The target is a bacterial phosphohydrolase.

Target sequence: MSYITTFTGKHFDPIHPVPEKIDMKDIAHALSLICRANGHTRFFYSVAQHSITCCKEAKTRRLSNRIQLGCLLHDSSEAYMSDVTRPIKAKLTEYLKFEDHLQNMIWNHFISEPLSDTEKKAIFEIDDEMLSYEFIHLLPESISDDYKFILSRPTLEFINPTIVEDEFINLASGIHL

Starting minibinder sequence: SEEIRRAIIEALMELLQALYQLREALAEAAKDKDKDKDKAKEEAEIISEMIKIVKKILIFLQQ

Here is the predicted structure of the unmutated complex.
Amino acid sequence: MSYITTFTGKHFDPIHPVPEKIDMKDIAHALSLICRANGHTRFFYSVAQHSITCCKEAKTRRLSNRIQLGCLLHDSSEAYMSDVTRPIKAKLTEYLKFEDHLQNMIWNHFISEPLSDTEKKAIFEIDDEMLSYEFIHLLPESISDDYKFILSRPTLEFINPTIVEDEFINLASGIHL
Amino acid sequence: SEEIRRAIIEALMELLQALYQLREALAEAAKDKDKDKDKAKEEAEIISEMIKIVKKILIFLQQ
């Protein structure tokens, strides 16, 4: 049996996770240091920055606090499992199973009742549209993907990871279910 | 004029917010009603098409 040691000092087993070892500080800290797009963006852009933009888009759409927090935490399993590129992840059936289990455990830990299919659909819709927006602004312009309008239209710039970590925590604590 | 274009954009952005809220409300109402799930899905699909149209207009106006 193996574990990782988290930023708050917890011994966390990503294969057999327990809810009592999930901590928002660990999630915010780890995600603020994990790059998006395997590091191929023009500057460092973290999973935490992406999560914040999705949460703010849900807020700008005036969606429920459940969807806002769901957006903020939708990639939170990566705080314990890293971000694996889609072509590789698609061939890792057990990784996908562990990731799905952990992601739902984290959502259920912070969101009192499980997210419904329609709530998850809204979260993933925002994620897909924000991904398209981010690609246009953060990657070399050879993309022929459909541009998707997003309502919040954030300025995508380098932000010190410590500031991103603090904003992630502040958003999480400010969303009351 | 630029002022008119900006006013139209702001109005369409407010409409888009209302459409997102309406779609969420329809999904919540469908959970509470035992029948009419097919009607709720049809209504949500119509709202989703309206959202797509408003987005296309906004993209055009911001070129």

All structures and binding effects described here are predicted by computation, not measured.

## Variant 1: R23L + E24A + K31R

With R23L + E24A + K31R, all in its first helix, the binder is predicted to bind far more weakly. In the starting design, R23 forms a salt bridge with target E125, although it lies near the like-charged target R61. Binder E24 packs against target L63, S64 and I67 and hydrogen bonds to S64, while binder K31 only grazes the surface.

The variant cannot be placed reliably on the target, so its new contacts are unknown. Losing the salt bridge and shortening residue 24 are both plausible causes, but their effects cannot be separated. The starting design is kept.

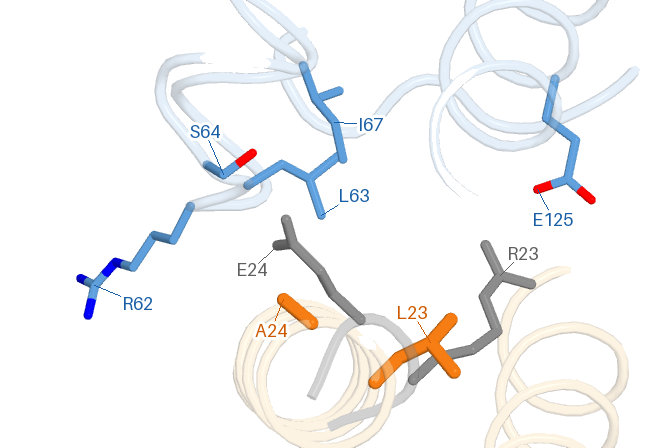
E24A and R23L near target R62, L63, S64, I67 and E125, with old side chains in gray, new ones in orange and target residues in blue. Here and below, any dashes link polar atoms that lie close in one sampled model; the discussion ignores those that don't recur across predictions.

## Variant 2: Q21Y + E28G + K31L

The combination Q21Y + E28G + K31L comes out behind the starting design in the prediction. Tyrosine packs against target R62, as glutamine did. Glycine removes a negative charge near target E119 but makes no lasting contact, and L31 merely brushes target S116. Binder Y20 also loses its hydrogen bond to target R61. The bulky ring could be responsible, as could glycine, which tends to destabilize helices. None of these substitutions is retained.

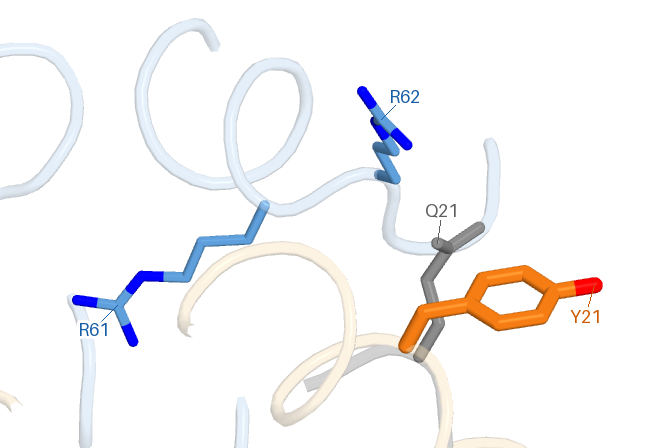
Q21Y beside target R61 and R62.

## Variant 3: I59L

I59L leaves predicted binding essentially unchanged. In the binder's second helix, isoleucine packs against F149 in a target loop. Leucine keeps that contact and also reaches target Y147. Either aliphatic shape seems to suit this aromatic surface, and I59 stays.

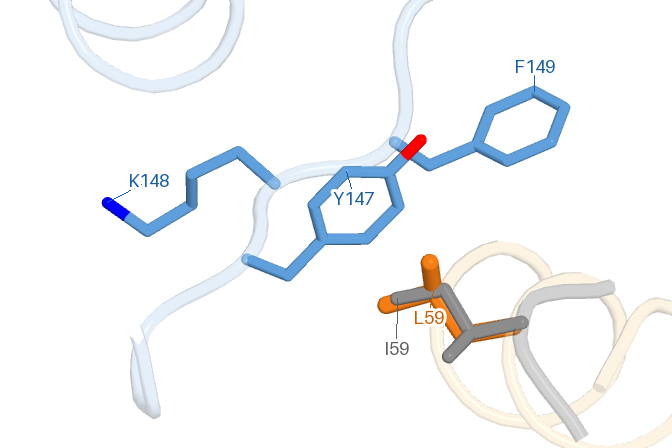
I59L with target Y147, K148 and F149.

## Variant 4: Q21W

Q21W is expected to be a weaker binder than the starting design. Tryptophan still lies against target R62, but binder Y20 loses its hydrogen bond to target R61, and binder E24 no longer packs on target S64. Aromatic rings often stack well on arginine, yet both rings tried here appear in variants that fall behind. A large, rigid side chain may disturb how its neighbors sit. Q21 is kept.

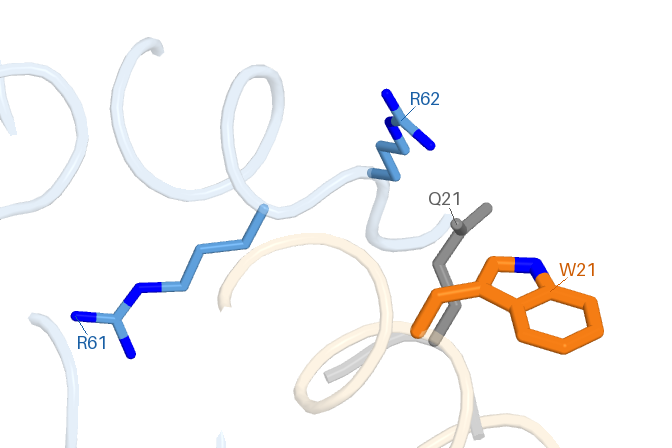
Q21W next to target R61 and R62.

## Variant 5: E24M

With E24M, the modelled interface improves. Glutamate lay against target L63, S64 and I67, hydrogen bonding to S64. Methionine gives up those bonds and packs against target I67 and T118. A likely explanation is that a long, flexible, uncharged side chain suits this partly nonpolar surface, where shielding a carboxylate from water is costly.

Binder Y20 again loses its hydrogen bond to target R61, so that loss alone is a poor explanation for the earlier setbacks. The E24M variant becomes the best design so far.

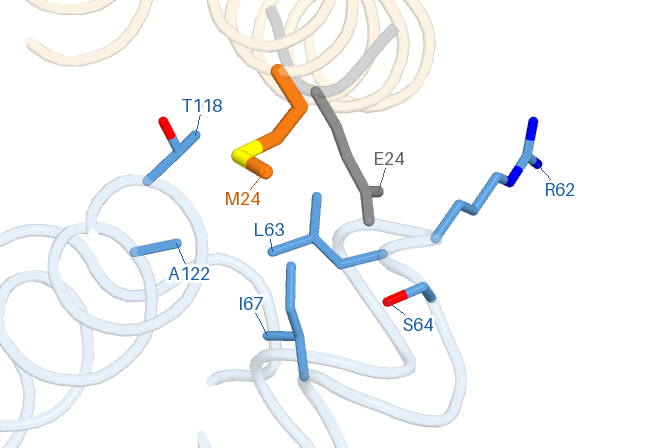
E24M among target L63, S64, I67, T118 and A122.

## Variant 6: Q62L

Adding Q62L makes no appreciable difference to the prediction. In the best design so far, this glutamine near the end of the binder's second helix makes only glancing contact with target F149 and R153. Leucine packs against both, and binder M13 gains a contact with target F149. The extra packing brings no evident benefit, and the substitution is dropped.

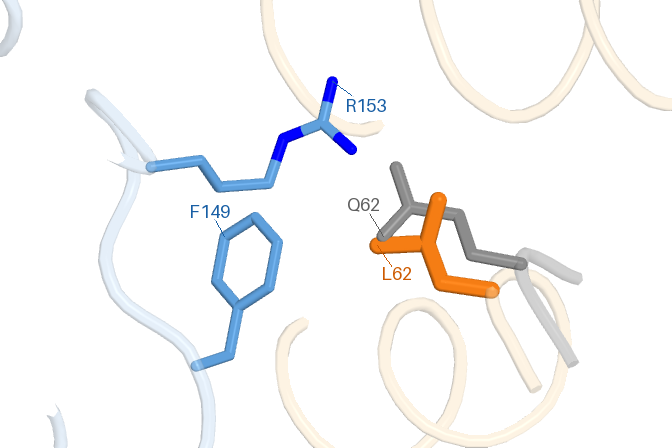
Q62L facing target F149 and R153.

## Variant 7: M13D + K31E + A44V

The variant carrying M13D + K31E + A44V is predicted to bind more tightly than the best design so far. Binder M13 packed against target L151, and aspartate preserves that contact while adding a salt bridge to target R153. Binder residue 31 hydrogen bonds to target T118 both as lysine and as glutamate. Residue 44, in the second helix, has no persistent target contact in either form.

Elsewhere, binder M24 now touches target L63, and binder E28 sits near the like-charged target E119. The new salt bridge is an appealing explanation for the gain, but no variant tests M13D alone. All three substitutions join E24M in the best design so far.

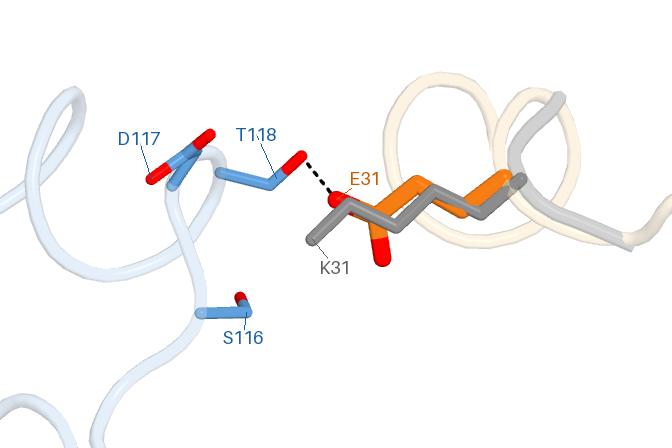
K31E near target S116, D117 and T118.

## Variant 8: E31A

E31A is expected to bind about as well as the best design so far. Glutamate hydrogen bonds to target T118, whereas alanine scarcely reaches it. The bond therefore appears dispensable, perhaps because water can replace it easily at the edge of the interface. With nothing gained, E31 remains.

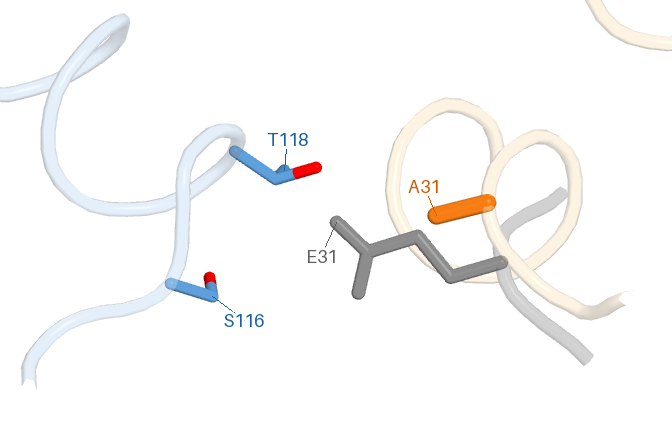
E31A alongside target S116 and T118.

## Variant 9: E28L

With E28L, the modelled interface neither improves nor deteriorates. Leucine removes the pairing of negative charges with target E119 and packs against target T118, while binder E31 gains a hydrogen bond to target S116. These changes look favorable, so the contacts do not explain the flat result. E28 is retained.

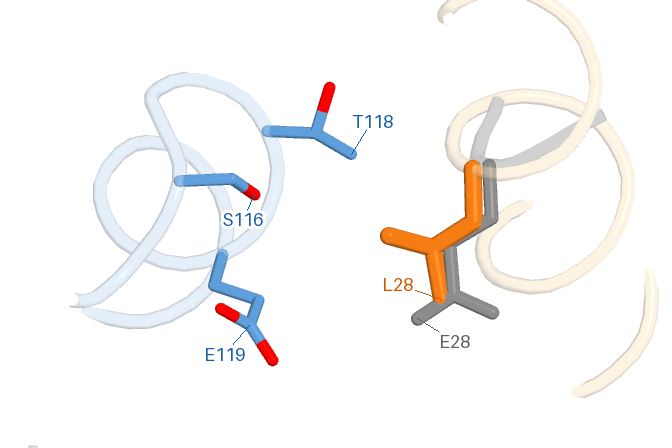
E28L near target S116, T118 and E119.

## Variant 10: Q21E

Q21E comes out level in the prediction. In the best design so far, glutamine packs against target R62 and hydrogen bonds to its backbone. Glutamate keeps the packing, loses the bond and forms no salt bridge despite its complementary charge. Set beside the aromatic variants, this suggests that a slender shape matters more here than charge. Q21 stays.

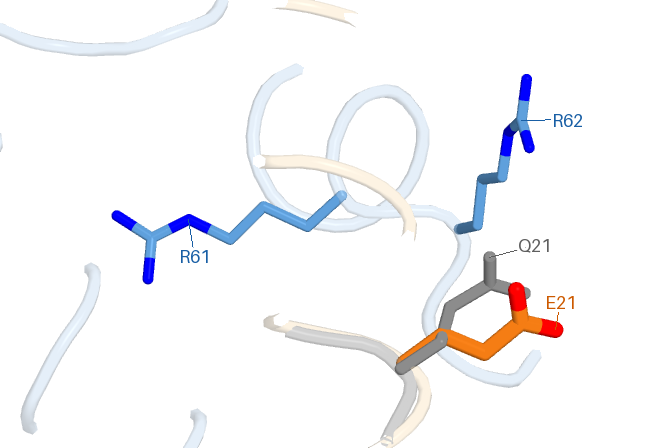
Q21E beside target R61 and R62.

## Variant 11: R6Q + A18N + Q62L

Predicted binding holds steady with R6Q + A18N + Q62L. Residue 6, early in the binder's first helix, has no stable target contact before or after. N18 forms a hydrogen bond to target R62 that alanine could not. Binder Q62, which hydrogen bonds to target R153 in the best design so far, gives way to a leucine packed against target F149 and R153. The exchange yields no net advantage and is not adopted.

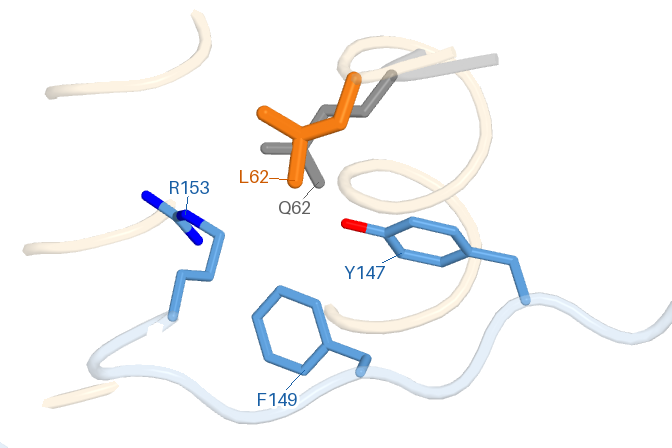
Q62L with target Y147, F149 and R153.

## Variant 12: A18N

On its own, A18N has no clear effect on predicted binding. Alanine makes no regular contact with the target, and this time asparagine only skims target R62. The hydrogen bond seen in the previous variant thus looks unreliable. A18 is kept.

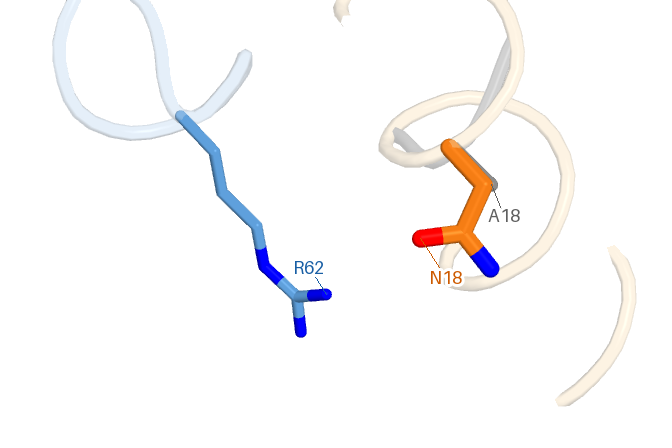
A18N near target R62.

## Variant 13: I57M

I57M is expected to be neither a stronger nor a weaker binder. This second-helix position has no sustained contact with the target as isoleucine or methionine, so exchanging one hydrophobic residue for another probably leaves the binding surface intact. The substitution is not carried forward.

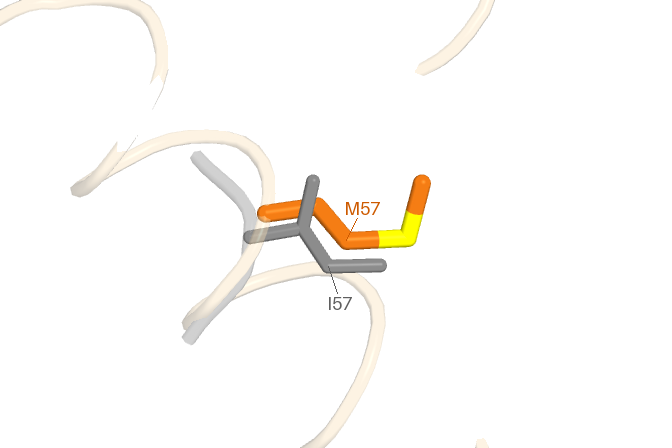
I57M, with no target residue close enough to be shown.

## Variant 14: R6Q + E42K + Q62L

R6Q + E42K + Q62L ties with the best design so far in the prediction. Binder residues 6 and 42 make no consistent target contact, even with the charge reversed at 42. Leucine at binder position 62 again trades the hydrogen bond to target R153 for packing on F149 and R153, and the two arrangements seem roughly equivalent. The design stays as it is.

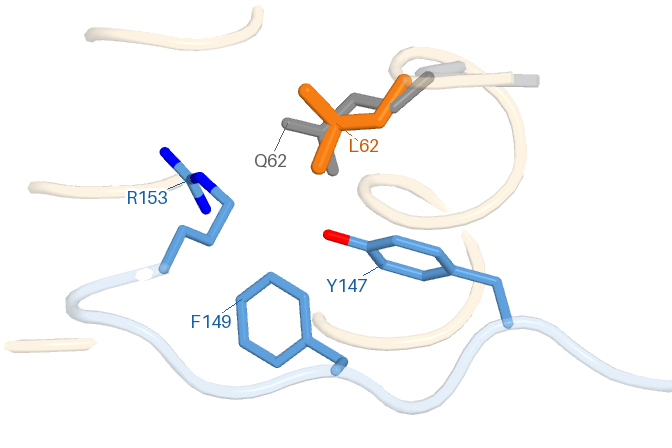
Q62L against target Y147, F149 and R153.

## Variant 15: K33S

The prediction is much the same with K33S. The position lies in the loop joining the binder's helices, where neither lysine nor serine engages the target. Its positive charge apparently contributes little, and K33 is left in place.

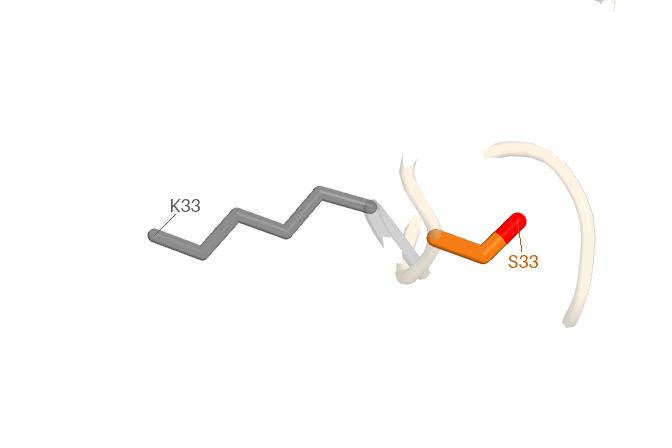
K33S, with no target residue near enough to appear.

## Variant 16: M24D

With M24D, the modelled interface deteriorates sharply. In the best design so far, methionine spans target L63, I67, T118 and E119. Aspartate reaches only L63, and binder Q21 loses its hydrogen bond to the backbone of target R62.

Aspartate is probably too short to bridge these parts of the target, and it brings a negative charge to a partly nonpolar site near target E119. The starting glutamate had the same charge, but it was longer and could hydrogen bond to target S64. M24 is retained.

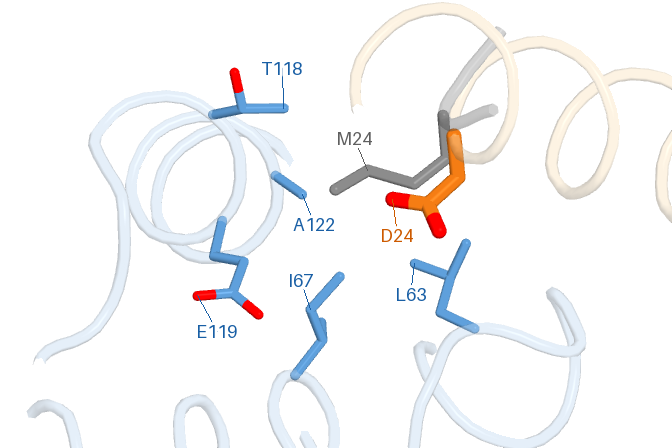
M24D among target L63, I67, T118, E119 and A122.

## Variant 17: L16A + M24Q + L58I

L16A + M24Q + L58I is predicted to bind about as tightly as the best design so far. Binder residue 16 switches from target F149 to L151, while residue 58 stays on F149. Glutamine at binder position 24 holds target L63 and I67 but lets go of T118 and E119.

Other contacts rearrange. Binder Q17 gains packing on target L151, and binder E28 on target T118. Hydrogen bonds disappear from binder Q17 and Q21 to the backbones of target T60 and R62, respectively, and from binder Q62 to target R153. Glutamine's acceptability suggests that position 24 needs length and neutrality more than strict hydrophobicity, although the accompanying substitutions could be compensating. None is kept.

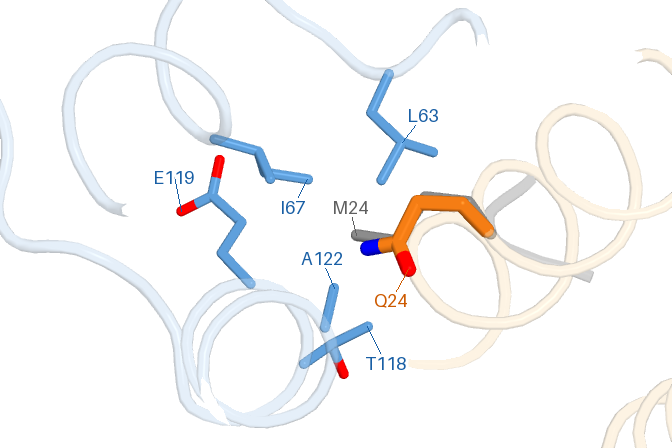
M24Q with target L63, I67, T118, E119 and A122.

## Variant 18: Q62M

Q62M brings no real change to the modelled interface's strength. Methionine packs against target R153, where glutamine made a hydrogen bond. As with leucine, nonpolar contact seems able to stand in for the polar one without bettering it. Binder Q62 remains.

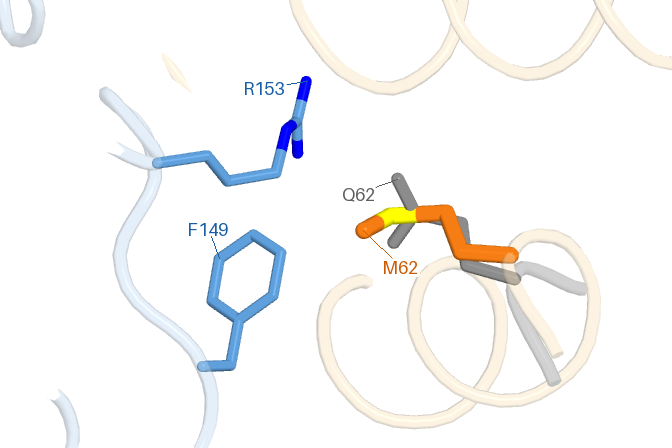
Q62M near target F149 and R153.

## Variant 19: Y20F

Y20F is expected to be a comparable binder to the best design so far. Both rings pack against target R61 and L151, which suggests that the tyrosine hydroxyl adds little. Binder K55 now lies near the like-charged target R61, and binder M24 loses contact with target L63, with no evident net cost. Y20 is kept.

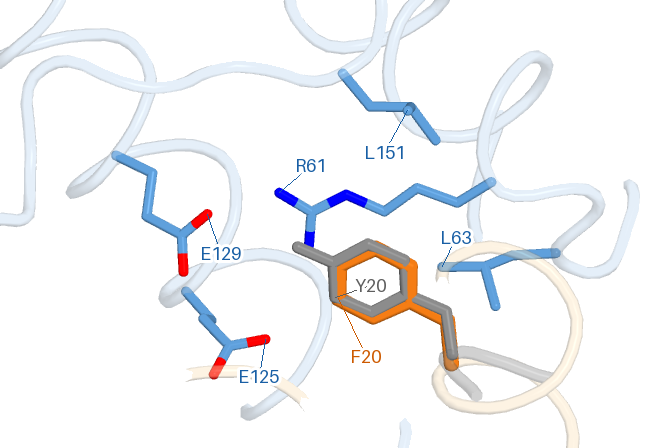
Y20F among target R61, L63, E125, E129 and L151.

## The resulting design

The best design overall is variant 7, which carries M13D + E24M + K31E + A44V. It has a confidently modelled interface and is predicted to bind more tightly than the starting design.

Final sequence: SEEIRRAIIEALDELLQALYQLRMALAEAAEDKDKDKDKAKEEVEIISEMIKIVKKILIFLQQ

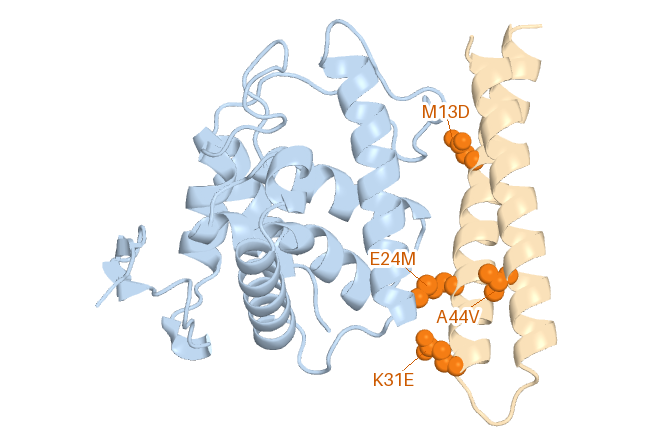
The whole final complex, with the target in pale blue, the binder in pale orange and side chains that differ from the start as orange spheres.

## What the target wants from a binder

The predictions favor a long, uncharged side chain at binder position 24, reaching across target L63, I67 and T118. Methionine gives the only gain traced to a single substitution, and glutamine is tolerated in combination. Short residues, especially aspartate, are best avoided. At binder position 21, the predictions prefer glutamine or glutamate against target R62 to a bulky aromatic ring.

Binder L16, L58 and I59 cover target F149, with some freedom in aliphatic size and shape, and an aromatic ring at position 20 lies against target R61 and L151. Binder Q17 hydrogen bonds to target T60 and R62. Salt bridges join binder D13 to target R153, binder R23 to target E125, and binder K55 to target E129. These polar contacts are sensible to preserve, though none is tested individually.

Binder position 62 accepts glutamine, leucine or methionine. Extra packing there, or changes to the peripheral contacts at binder positions 18, 28 and 31, offer no predicted gain when tried alone, and neither do the substitutions tried at positions 33 and 57, away from the target.